Q: What is the target?

A: It is a bacterial protein containing an HPt, or histidine phosphotransfer, domain. The site is mostly helical, with a short loop alongside.

Q: Here is the target sequence: MEAINNLRSLGDEGDDTFLREIITIYLEDTPLRIADLKKSFHDGDKALFTRSAHTIKGSSANVGSSRVRSIAEQIEQRSKVEPIAGLADLIKELDQAYAEASKRLASYQV

And here is the starting antibody Fv: VH: QVQLQQSGAEVKKPGESLKISCKGSGYDFLYAFIGWVRQMPGKGLEWMGIIYVYSSSARYSPSFQGQVTISADKSISTAYMQWSSLKASDTAMYYCARLGIDDDDDDDVYYFTGFGIWGQGTMVTVSS VL: DIQMTQSPSTLSASVGDRVTITCRASQSIGNNLAWYQQKPGKAPKLLIYQANNLQSGVPSRFSGSESGTEFTLTISSLQPDDFATYYCQQTKRAPWTFGQGTKLEIK

In silico complex, binder last:
């Protein structure tokens, strides 16, 4: 995984401490950003919705969560040009993608 | 367009503390990796360390470990470098730089390709 | 630590010349090498990333190549704007060391 190897380049050979710290924060924070996305969807808050999708996209890229990143990008781009009410199915896809990514990334913790 | 604005030049005495800043723009700063580079007068570039703003996770060159503190405040899109007790040998230009190319393309493979966006530098002068 | 040895330290050349600057890594770094240009009083500017990819906005007369642990920056026809100091940097493993620099001067 290219992104994981990139993060490893900041540590000593065989030392994954920096990698684990970054992944741990991603796994702790991303559910909160998805919750923000869902709340803003419910409230009709387009600005927070678009900002939340953008954050999930950027943080997912840094840990190599490619499917999460791809779906977050679609949500962000469409939220800029159409009403967010129509994006519920993408939010469900995002949830599923994150669940899959979190399982893969858990192997780098401890 | 992403830009990095550094705090102004500093003239200090040995033993004084100092915190210099590197302010970024936009949401892209939140998940940026911000590196710090020293350039002593008439000398080359030295990598000091890097911080992932989102997690506040910092890594230091061994030459600078314990000599400086790299930190970030993501709520105001700002990274910092701090000395608790300056030495005359700390006299240098200090740059912050964002990892990745300066194009706004969404190519994640480029994040660890080099420093594409640089602050203007902060000159720090430490003399009696 | 991975050492980056840059040569020459100073290079004198004329407008129109083809110039080559070399950087050698003390161990294998794959393509994890960047080239920077720095003019007096200015921040460095990224020229080339991943050994041979030209950064957007950089003139096509600049190119990079690699052979084992040896990396080259080539300027095919030197222009007045190209007189500067050039640095390589490896990003294979921290600390992400720079070469010592090559000052390119007007002959």
């Amino acid at each position: 995984m290219e992104a994981i190897n990139n993060l490893r380049s900041l540590g000593d050979e065989g030392d994954d401490t920096f990698l684990r710290e970054i992944i741990t924060i991603y796994l702790e924070d991303t559910p909160l950003r998805i919750a923000d996305l869902k709340k803003s969807f419910h409230d009709g808050d387009k600005a927070l919705f678009t900002r939340s999708a953008h954050t999930i996209k950027g943080s997912s890229a840094n840990v190599g969560s490619s499917r999460v990143r791809s779906i977050a990008e679609q949500i962000e781009q469409r939220s800029k040009v159409e009403p967010i009410a129509g994006l519920a199915d993408l939010i469900k896809e995002l949830d599923q993608a994150y669940a899959e990514a979190s399982k893969r990334l858990a192997s780098y913790q401890v | 367009q992403v830009q990095l604005q550094q705090s102004g030049a500093e003239v200090k005495k040995p033993g004084e503390s100092l915190k210099i800043s590197c302010k970024g723009s936009g949401y892209d700063f939140l998940y940026a990796f911000i590196g710090w580079v020293r350039q002593m007068p008439g000398k080359g570039l030295e990598w000091m360390g890097i911080i992932y703003v989102y997690s506040s996770s910092a890594r230091y060159s061994p030459s600078f470990q314990g000599q400086v503190t790299i930190s970030a405040d993501k709520s105001i899109s700002t990274a910092y470098m701090q000395w608790s007790s300056l030495k005359a040998s700390d006299t240098a230009m200090y740059y912050c730089a964002r990892l990745g190319i300066d194009d706004d393309d969404d190519d994640d493979v480029y994040y660890f390709t080099g420093f594409g966006i640089w602050g203007q530098g902060t000159m720090v002068t430490v003399s009696s | 630590d991975i050492q980056m040895t840059q040569s020459p330290s100073t290079l004198s050349a004329s407008v129109g010349d083809r110039v080559t600057i070399t950087c050698r890594a003390s161990q294998s770094i794959g393509n994890n090498l960047a080239w920077y240009q720095q003019k007096p009083g200015k921040a460095p500017k990224l020229l080339i990333y991943q050994a041979n990819n030209l950064q957007s906005g950089v003139p096509s007369r600049f190119s990079g190549s690699e052979s084992g642990t040896e990396f080259t920056l080539t300027i095919s026809s030197l222009q007045p704007d190209d007189f500067a100091t050039y640095y390589c940097q490896q990003t294979k493993r921290a600390p992400w060391t720079f070469g010592q620099g090559t000052k390119l001067e007007i002959k």

What do the answers rest on?

A: Nothing is measured in a lab; structures and outcomes alike are computed predictions. Each mutant is compared with the working design, the best so far. Numbering is sequential along each chain rather than by an antibody scheme.

Q: After changing heavy-chain phenylalanine 112 to histidine, does the antibody bind more or less avidly?

A: Apparently neither; predicted binding looks unchanged. In CDR-H3, Phe112 rests against target Asn6, Leu7 and Leu10, whereas the more polar histidine only grazes Asn6. Those nonpolar contacts seem dispensable.

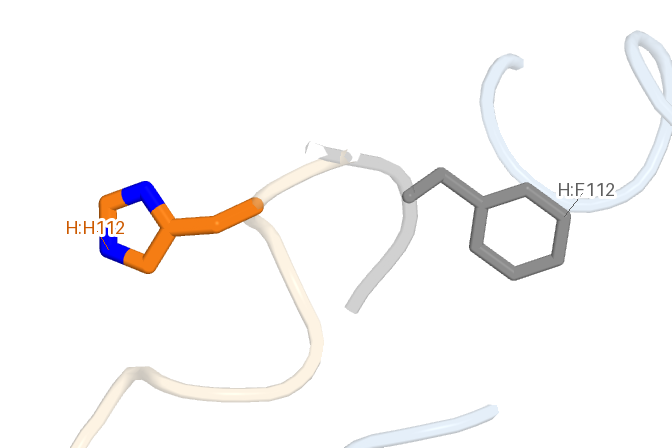
Heavy-chain phenylalanine 112 to histidine, old side chain gray and new orange, with no target residue (blue in other close-ups) near enough to draw. In every panel, a dashed line is a polar contact in that particular model; the text counts only contacts that most of the models share.

Q: I'm considering heavy-chain leucine 30 to tyrosine. Does it bind better or worse than the working design?

A: About the same, as modelled. Neither side chain at this CDR-H1 position keeps a lasting contact with the target.

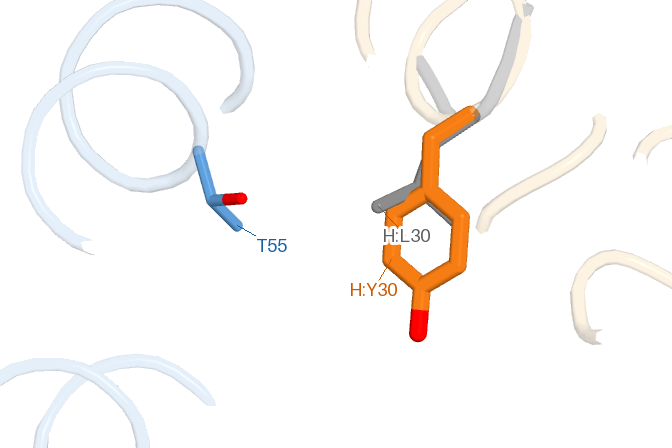
Heavy-chain leucine 30 to tyrosine, with target Thr55.

Q: Would heavy-chain phenylalanine 112 to tyrosine strengthen the grip?

A: No, predicted binding stays roughly where it was. With a hydroxyl added, the ring leaves target Leu7 and Leu10 and just brushes Asn6. Nearby, heavy-chain Tyr110 gains target Ala61, while heavy-chain Tyr111 loses target Asn62.

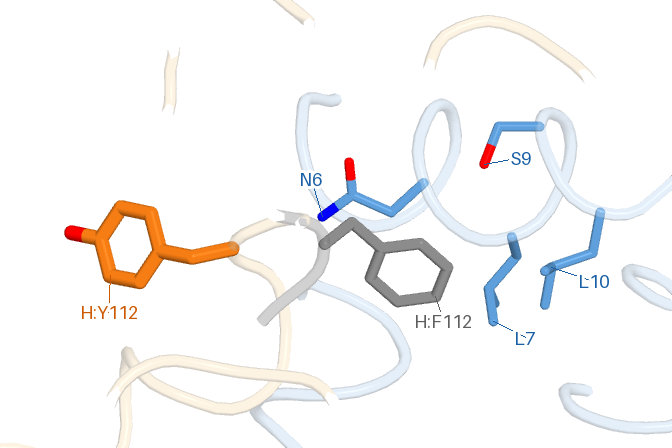
Heavy-chain phenylalanine 112 to tyrosine, with target Asn6, Leu7, Ser9 and Leu10.

Q: How does heavy-chain tyrosine 52 to threonine look?

A: Poor; computed binding deteriorates. This CDR-H2 tyrosine lies against target Ile22, which threonine scarcely reaches, and heavy-chain Phe33 loses that residue too. The large ring probably helps cover this hydrophobic spot.

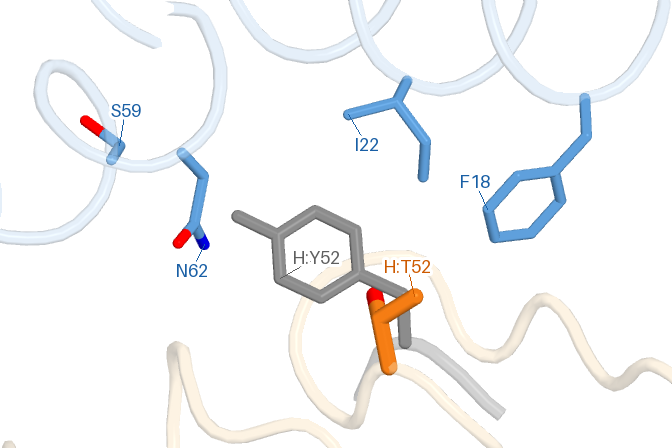
Heavy-chain tyrosine 52 to threonine, with target Phe18, Ile22, Ser59 and Asn62.

Q: Does pairing heavy-chain isoleucine 50 to valine with tyrosine 52 to threonine make a better or worse binder?

A: A worse one, by prediction. In CDR-H2, Val50 keeps isoleucine's contact with target Leu10, but Thr52 only skims target Asn62, and heavy-chain Phe33 again loses target Ile22. New hydrogen bonds elsewhere do not appear to make up for the missing ring.

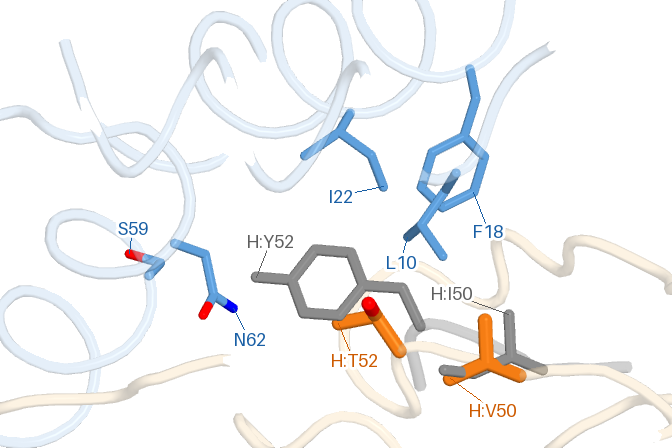
Heavy-chain isoleucine 50 to valine and tyrosine 52 to threonine, with target Leu10, Phe18, Ile22 and Asn62.

Q: Weaker or stronger: heavy-chain aspartate 102 to tyrosine?

A: Neither, as computed. This CDR-H3 position has no stable contact either way. The pose shifts, letting heavy-chain Asp103 and Asp105 form salt bridges with target Arg69, while contacts to target His54, Phe18 and Leu10 are lost.

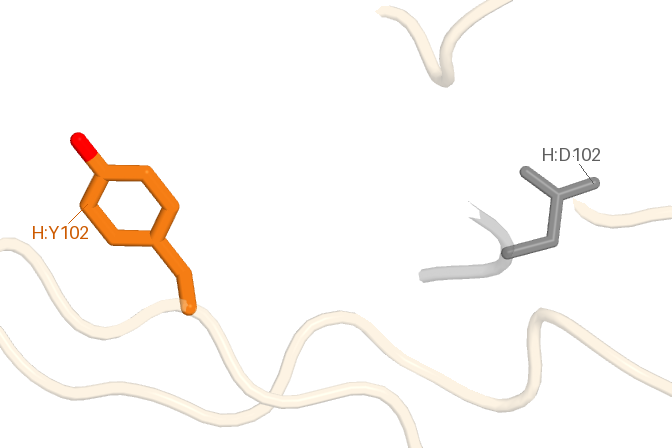
Heavy-chain aspartate 102 to tyrosine, with the old binder overlaid on the new pose and no target residue nearby.

Q: With heavy-chain valine 109 to aspartate, is binding more or less avid?

A: Predicted binding looks unchanged. The CDR-H3 valine has no regular partner, and aspartate merely brushes target Glu2, so its charge finds nothing to pair with.

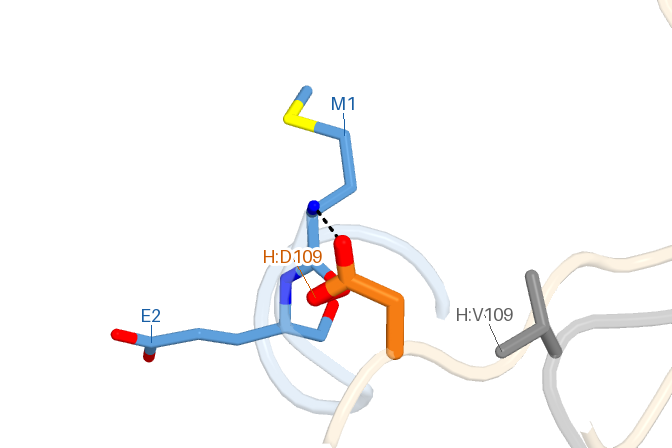
Heavy-chain valine 109 to aspartate, overlaid in the new pose, with target Met1 and Glu2.

Q: Suppose I order heavy-chain tyrosine 27 to glutamate with alanine 58 to phenylalanine. Better or worse?

A: Expect about the same binding. In CDR-H1, Tyr27 leans on and hydrogen-bonds to target Arg51, whereas glutamate only grazes target His54. In CDR-H2, position 58 hardly meets target Phe18 with either side chain. The hold on Arg51 seems unnecessary.

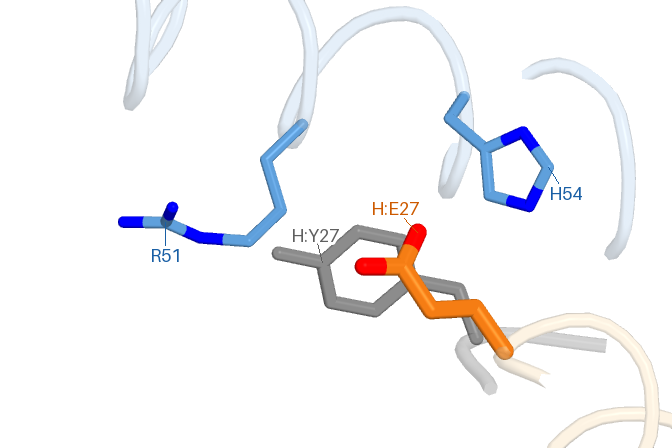
Heavy-chain tyrosine 27 to glutamate, with target Arg51 and His54.

Q: Would heavy-chain serine 55 to aspartate plus aspartate 108 to isoleucine tighten the grip?

A: No, the modelled grip weakens. Position 55 in CDR-H2 still touches target Ile25, but now sets a charge against that nonpolar side chain. In CDR-H3, isoleucine gives up Asp108's salt bridge to target Arg69. Either substitution could be responsible.

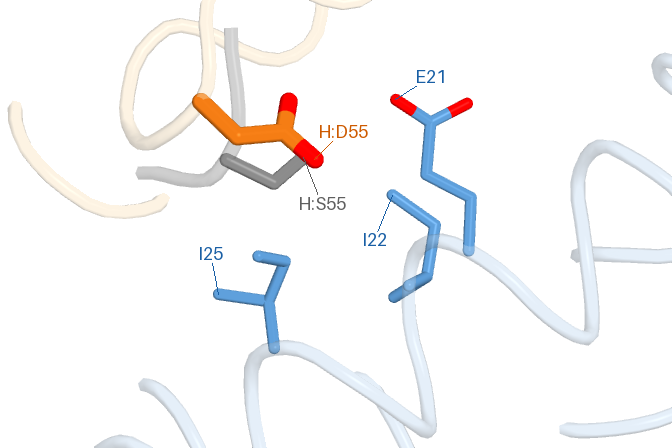
Heavy-chain serine 55 to aspartate, with target Glu21, Ile22 and Ile25.

Q: How does heavy-chain valine 109 to isoleucine look?

A: Unremarkable, with predicted binding unchanged. Like valine, the slightly larger isoleucine finds no lasting contact. The starting sequence remains the working design.

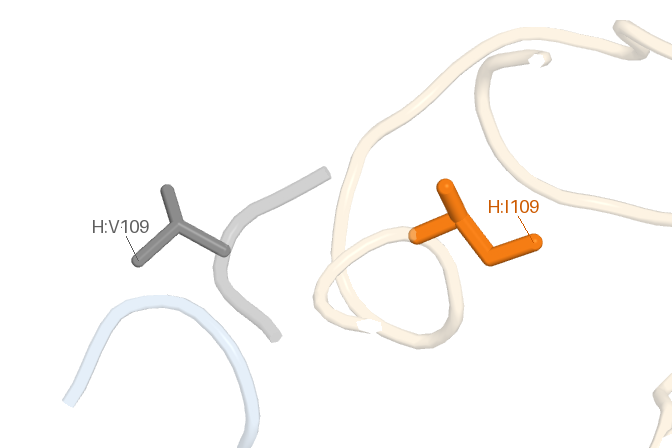
Heavy-chain valine 109 to isoleucine, overlaid in the new pose, with no target residue in range.

Q: Does heavy-chain tyrosine 31 to isoleucine give a better or worse binder?

A: A far better one in the prediction, and it becomes the working design. In CDR-H1, tyrosine sits against target Thr55. Isoleucine instead settles onto target Gly58 and Ser59, keeping the backbone hydrogen bond to target Asn62, while heavy-chain Tyr54 takes over the Thr55 contact. Such small residues leave a shallow patch on the helix, which plausibly suits a fully nonpolar side chain.

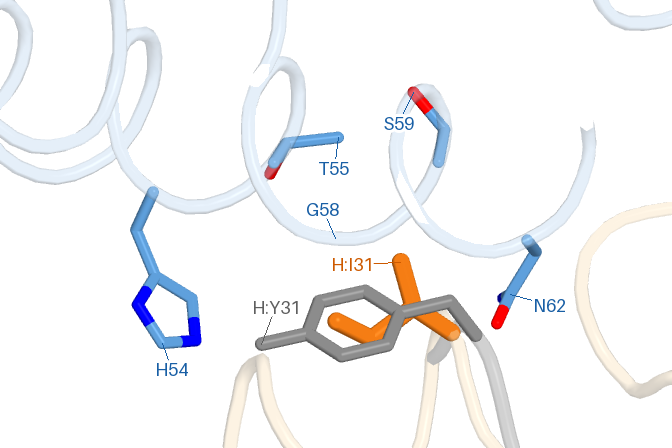
Heavy-chain tyrosine 31 to isoleucine, with target His54, Thr55, Gly58, Ser59 and Asn62.

Q: Weaker or stronger: light-chain arginine 93 to serine with alanine 94 to serine?

A: Neither, by prediction. In CDR-L3, position 93 loses its hydrogen bond to the backbone of target Gly11. Ser94, like alanine, touches target Leu10 and bonds to target Ser9 backbone to backbone, a link that needs no particular side chain.

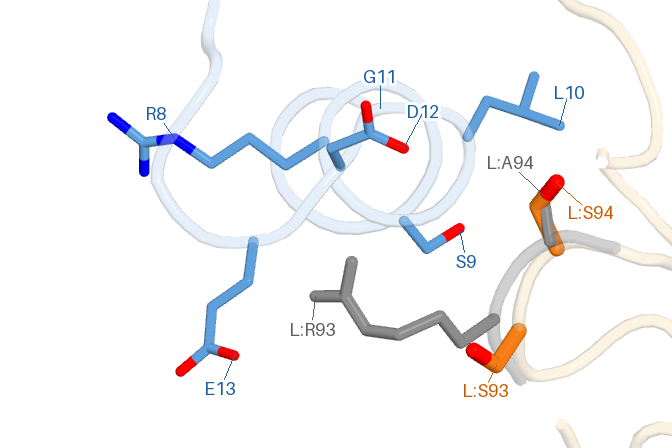
Light-chain arginine 93 to serine and alanine 94 to serine, with target Arg8 through Glu13.

Q: After heavy-chain isoleucine 31 to phenylalanine and leucine 99 to isoleucine, does it bind more or less avidly?

A: More avidly, the prediction suggests, so both enter the working design. Phe31 keeps isoleucine's contacts, and its broad ring also reaches target Thr55. In CDR-H3, Ile99 meets target Leu10, where leucine had no consistent contact. Both add nonpolar coverage, and neither can be credited alone.

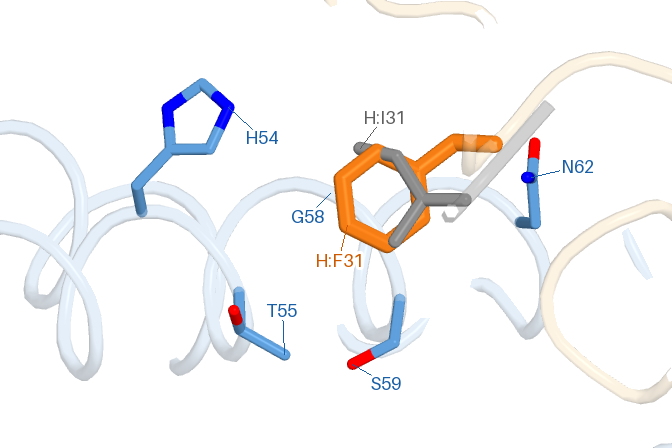
Heavy-chain isoleucine 31 to phenylalanine, with target His54, Thr55, Gly58, Ser59 and Asn62.

Q: I'm weighing a mutant with heavy-chain phenylalanine 31 to tyrosine and tyrosine 110 to phenylalanine. Better or worse?

A: Far worse; predicted binding drops sharply. Tyr31 retains target Gly58 and Asn62 but loses Thr55 and Ser59, and heavy-chain Ile99 leaves target Leu10. Position 110 in CDR-H3 keeps its backbone bond to target Asn6. Given the earlier gain from replacing Tyr31 alone, its hydroxyl is the likelier cause, though this pair cannot prove it.

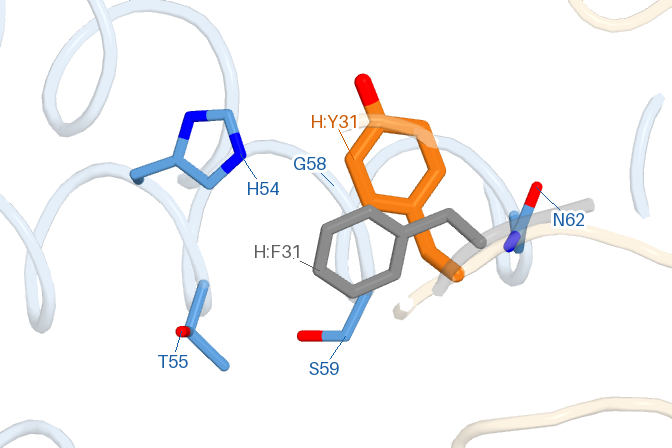
Heavy-chain phenylalanine 31 to tyrosine, with target His54, Thr55, Gly58, Ser59 and Asn62.

Q: Would heavy-chain aspartate 28 to glutamate with phenylalanine 31 to leucine strengthen the grip?

A: No, it is predicted to weaken. The longer Glu28 in CDR-H1 hydrogen-bonds to target His54, which aspartate only grazes. Leu31 still covers target Gly58 and Ser59 but misses Thr55, and heavy-chain Ile99 loses target Leu10. The lost packing may outweigh the new bond, although the substitutions are not separated.

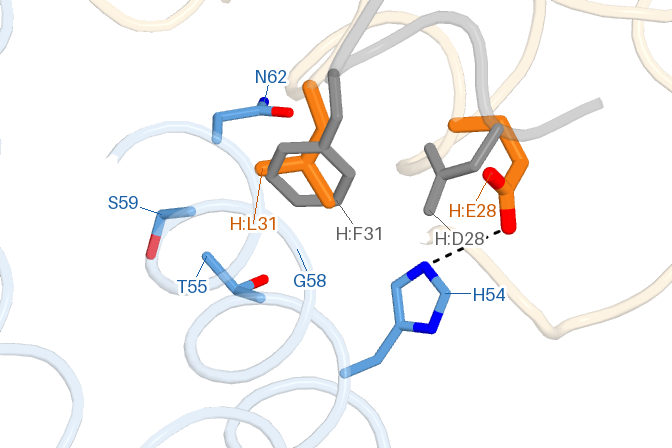
Heavy-chain aspartate 28 to glutamate and phenylalanine 31 to leucine, with target His54, Thr55, Gly58 and Ser59.

Q: Weaker or stronger: heavy-chain tyrosine 52 to glycine with light-chain arginine 93 to histidine?

A: Much weaker, as modelled. Glycine gives up the ring's contacts with target Ile22 and Asn62, including a hydrogen bond to the latter. Histidine still touches target Glu13 but lacks arginine's salt bridges to it and Asp12. The pose shifts, and heavy-chain Phe31 loses much of its hold. Earlier mutants point to position 52 as the likelier cause, though both may contribute.

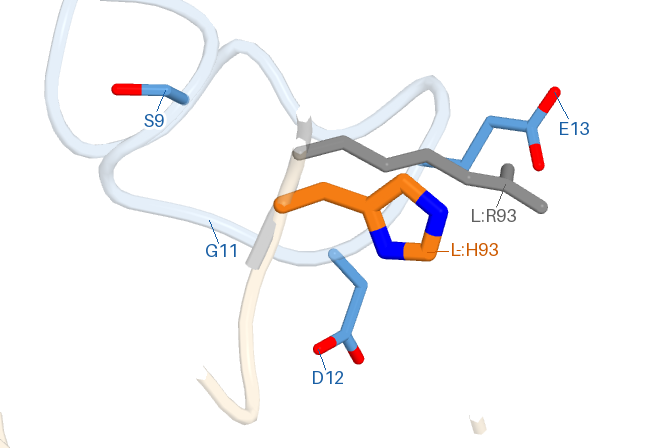
Light-chain arginine 93 to histidine, with target Ser9, Gly11, Asp12 and Glu13.

Q: Which design comes out best overall?

A: The one differing from the start by heavy-chain tyrosine 31 to phenylalanine and leucine 99 to isoleucine. It is predicted to bind far better than the start, with a confidently modelled interface.

Its sequence is: VH: QVQLQQSGAEVKKPGESLKISCKGSGYDFLFAFIGWVRQMPGKGLEWMGIIYVYSSSARYSPSFQGQVTISADKSISTAYMQWSSLKASDTAMYYCARIGIDDDDDDDVYYFTGFGIWGQGTMVTVSS VL: DIQMTQSPSTLSASVGDRVTITCRASQSIGNNLAWYQQKPGKAPKLLIYQANNLQSGVPSRFSGSESGTEFTLTISSLQPDDFATYYCQQTKRAPWTFGQGTKLEIK

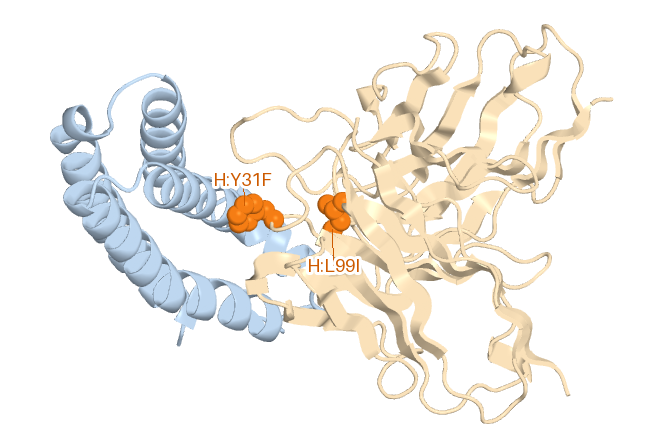
The final complex, target pale blue and antibody pale orange, with side chains that differ from the start as orange spheres.

Q: What does this target want from a binder?

A: The predictions favor a nonpolar side chain at heavy-chain 31 over target Gly58 and Ser59, with its backbone bonded to target Asn62. Isoleucine does well there, and phenylalanine paired with heavy-chain Ile99 does best. They also favor a large ring at heavy-chain 52, where tyrosine joins heavy-chain Phe33 against target Ile22 and Asn62.

In the best model, hydrophobic groups surround target Leu10, including heavy-chain Phe33, Ile50 and Ile99 and light-chain Trp96. Heavy-chain Tyr54 and Ser57 hydrogen-bond to target Asp29 and Glu21, respectively, though those bonds are not tested on their own.

The substitutions tried at heavy-chain 27, 30, 58, 102, 109 and 112 make little predicted difference, as do serines at light-chain 93 and 94. The predictions argue against tyrosine at heavy-chain 31, small residues at heavy-chain 52, and the heavy-chain pairings of Asp55 with Ile108 and Glu28 with Leu31.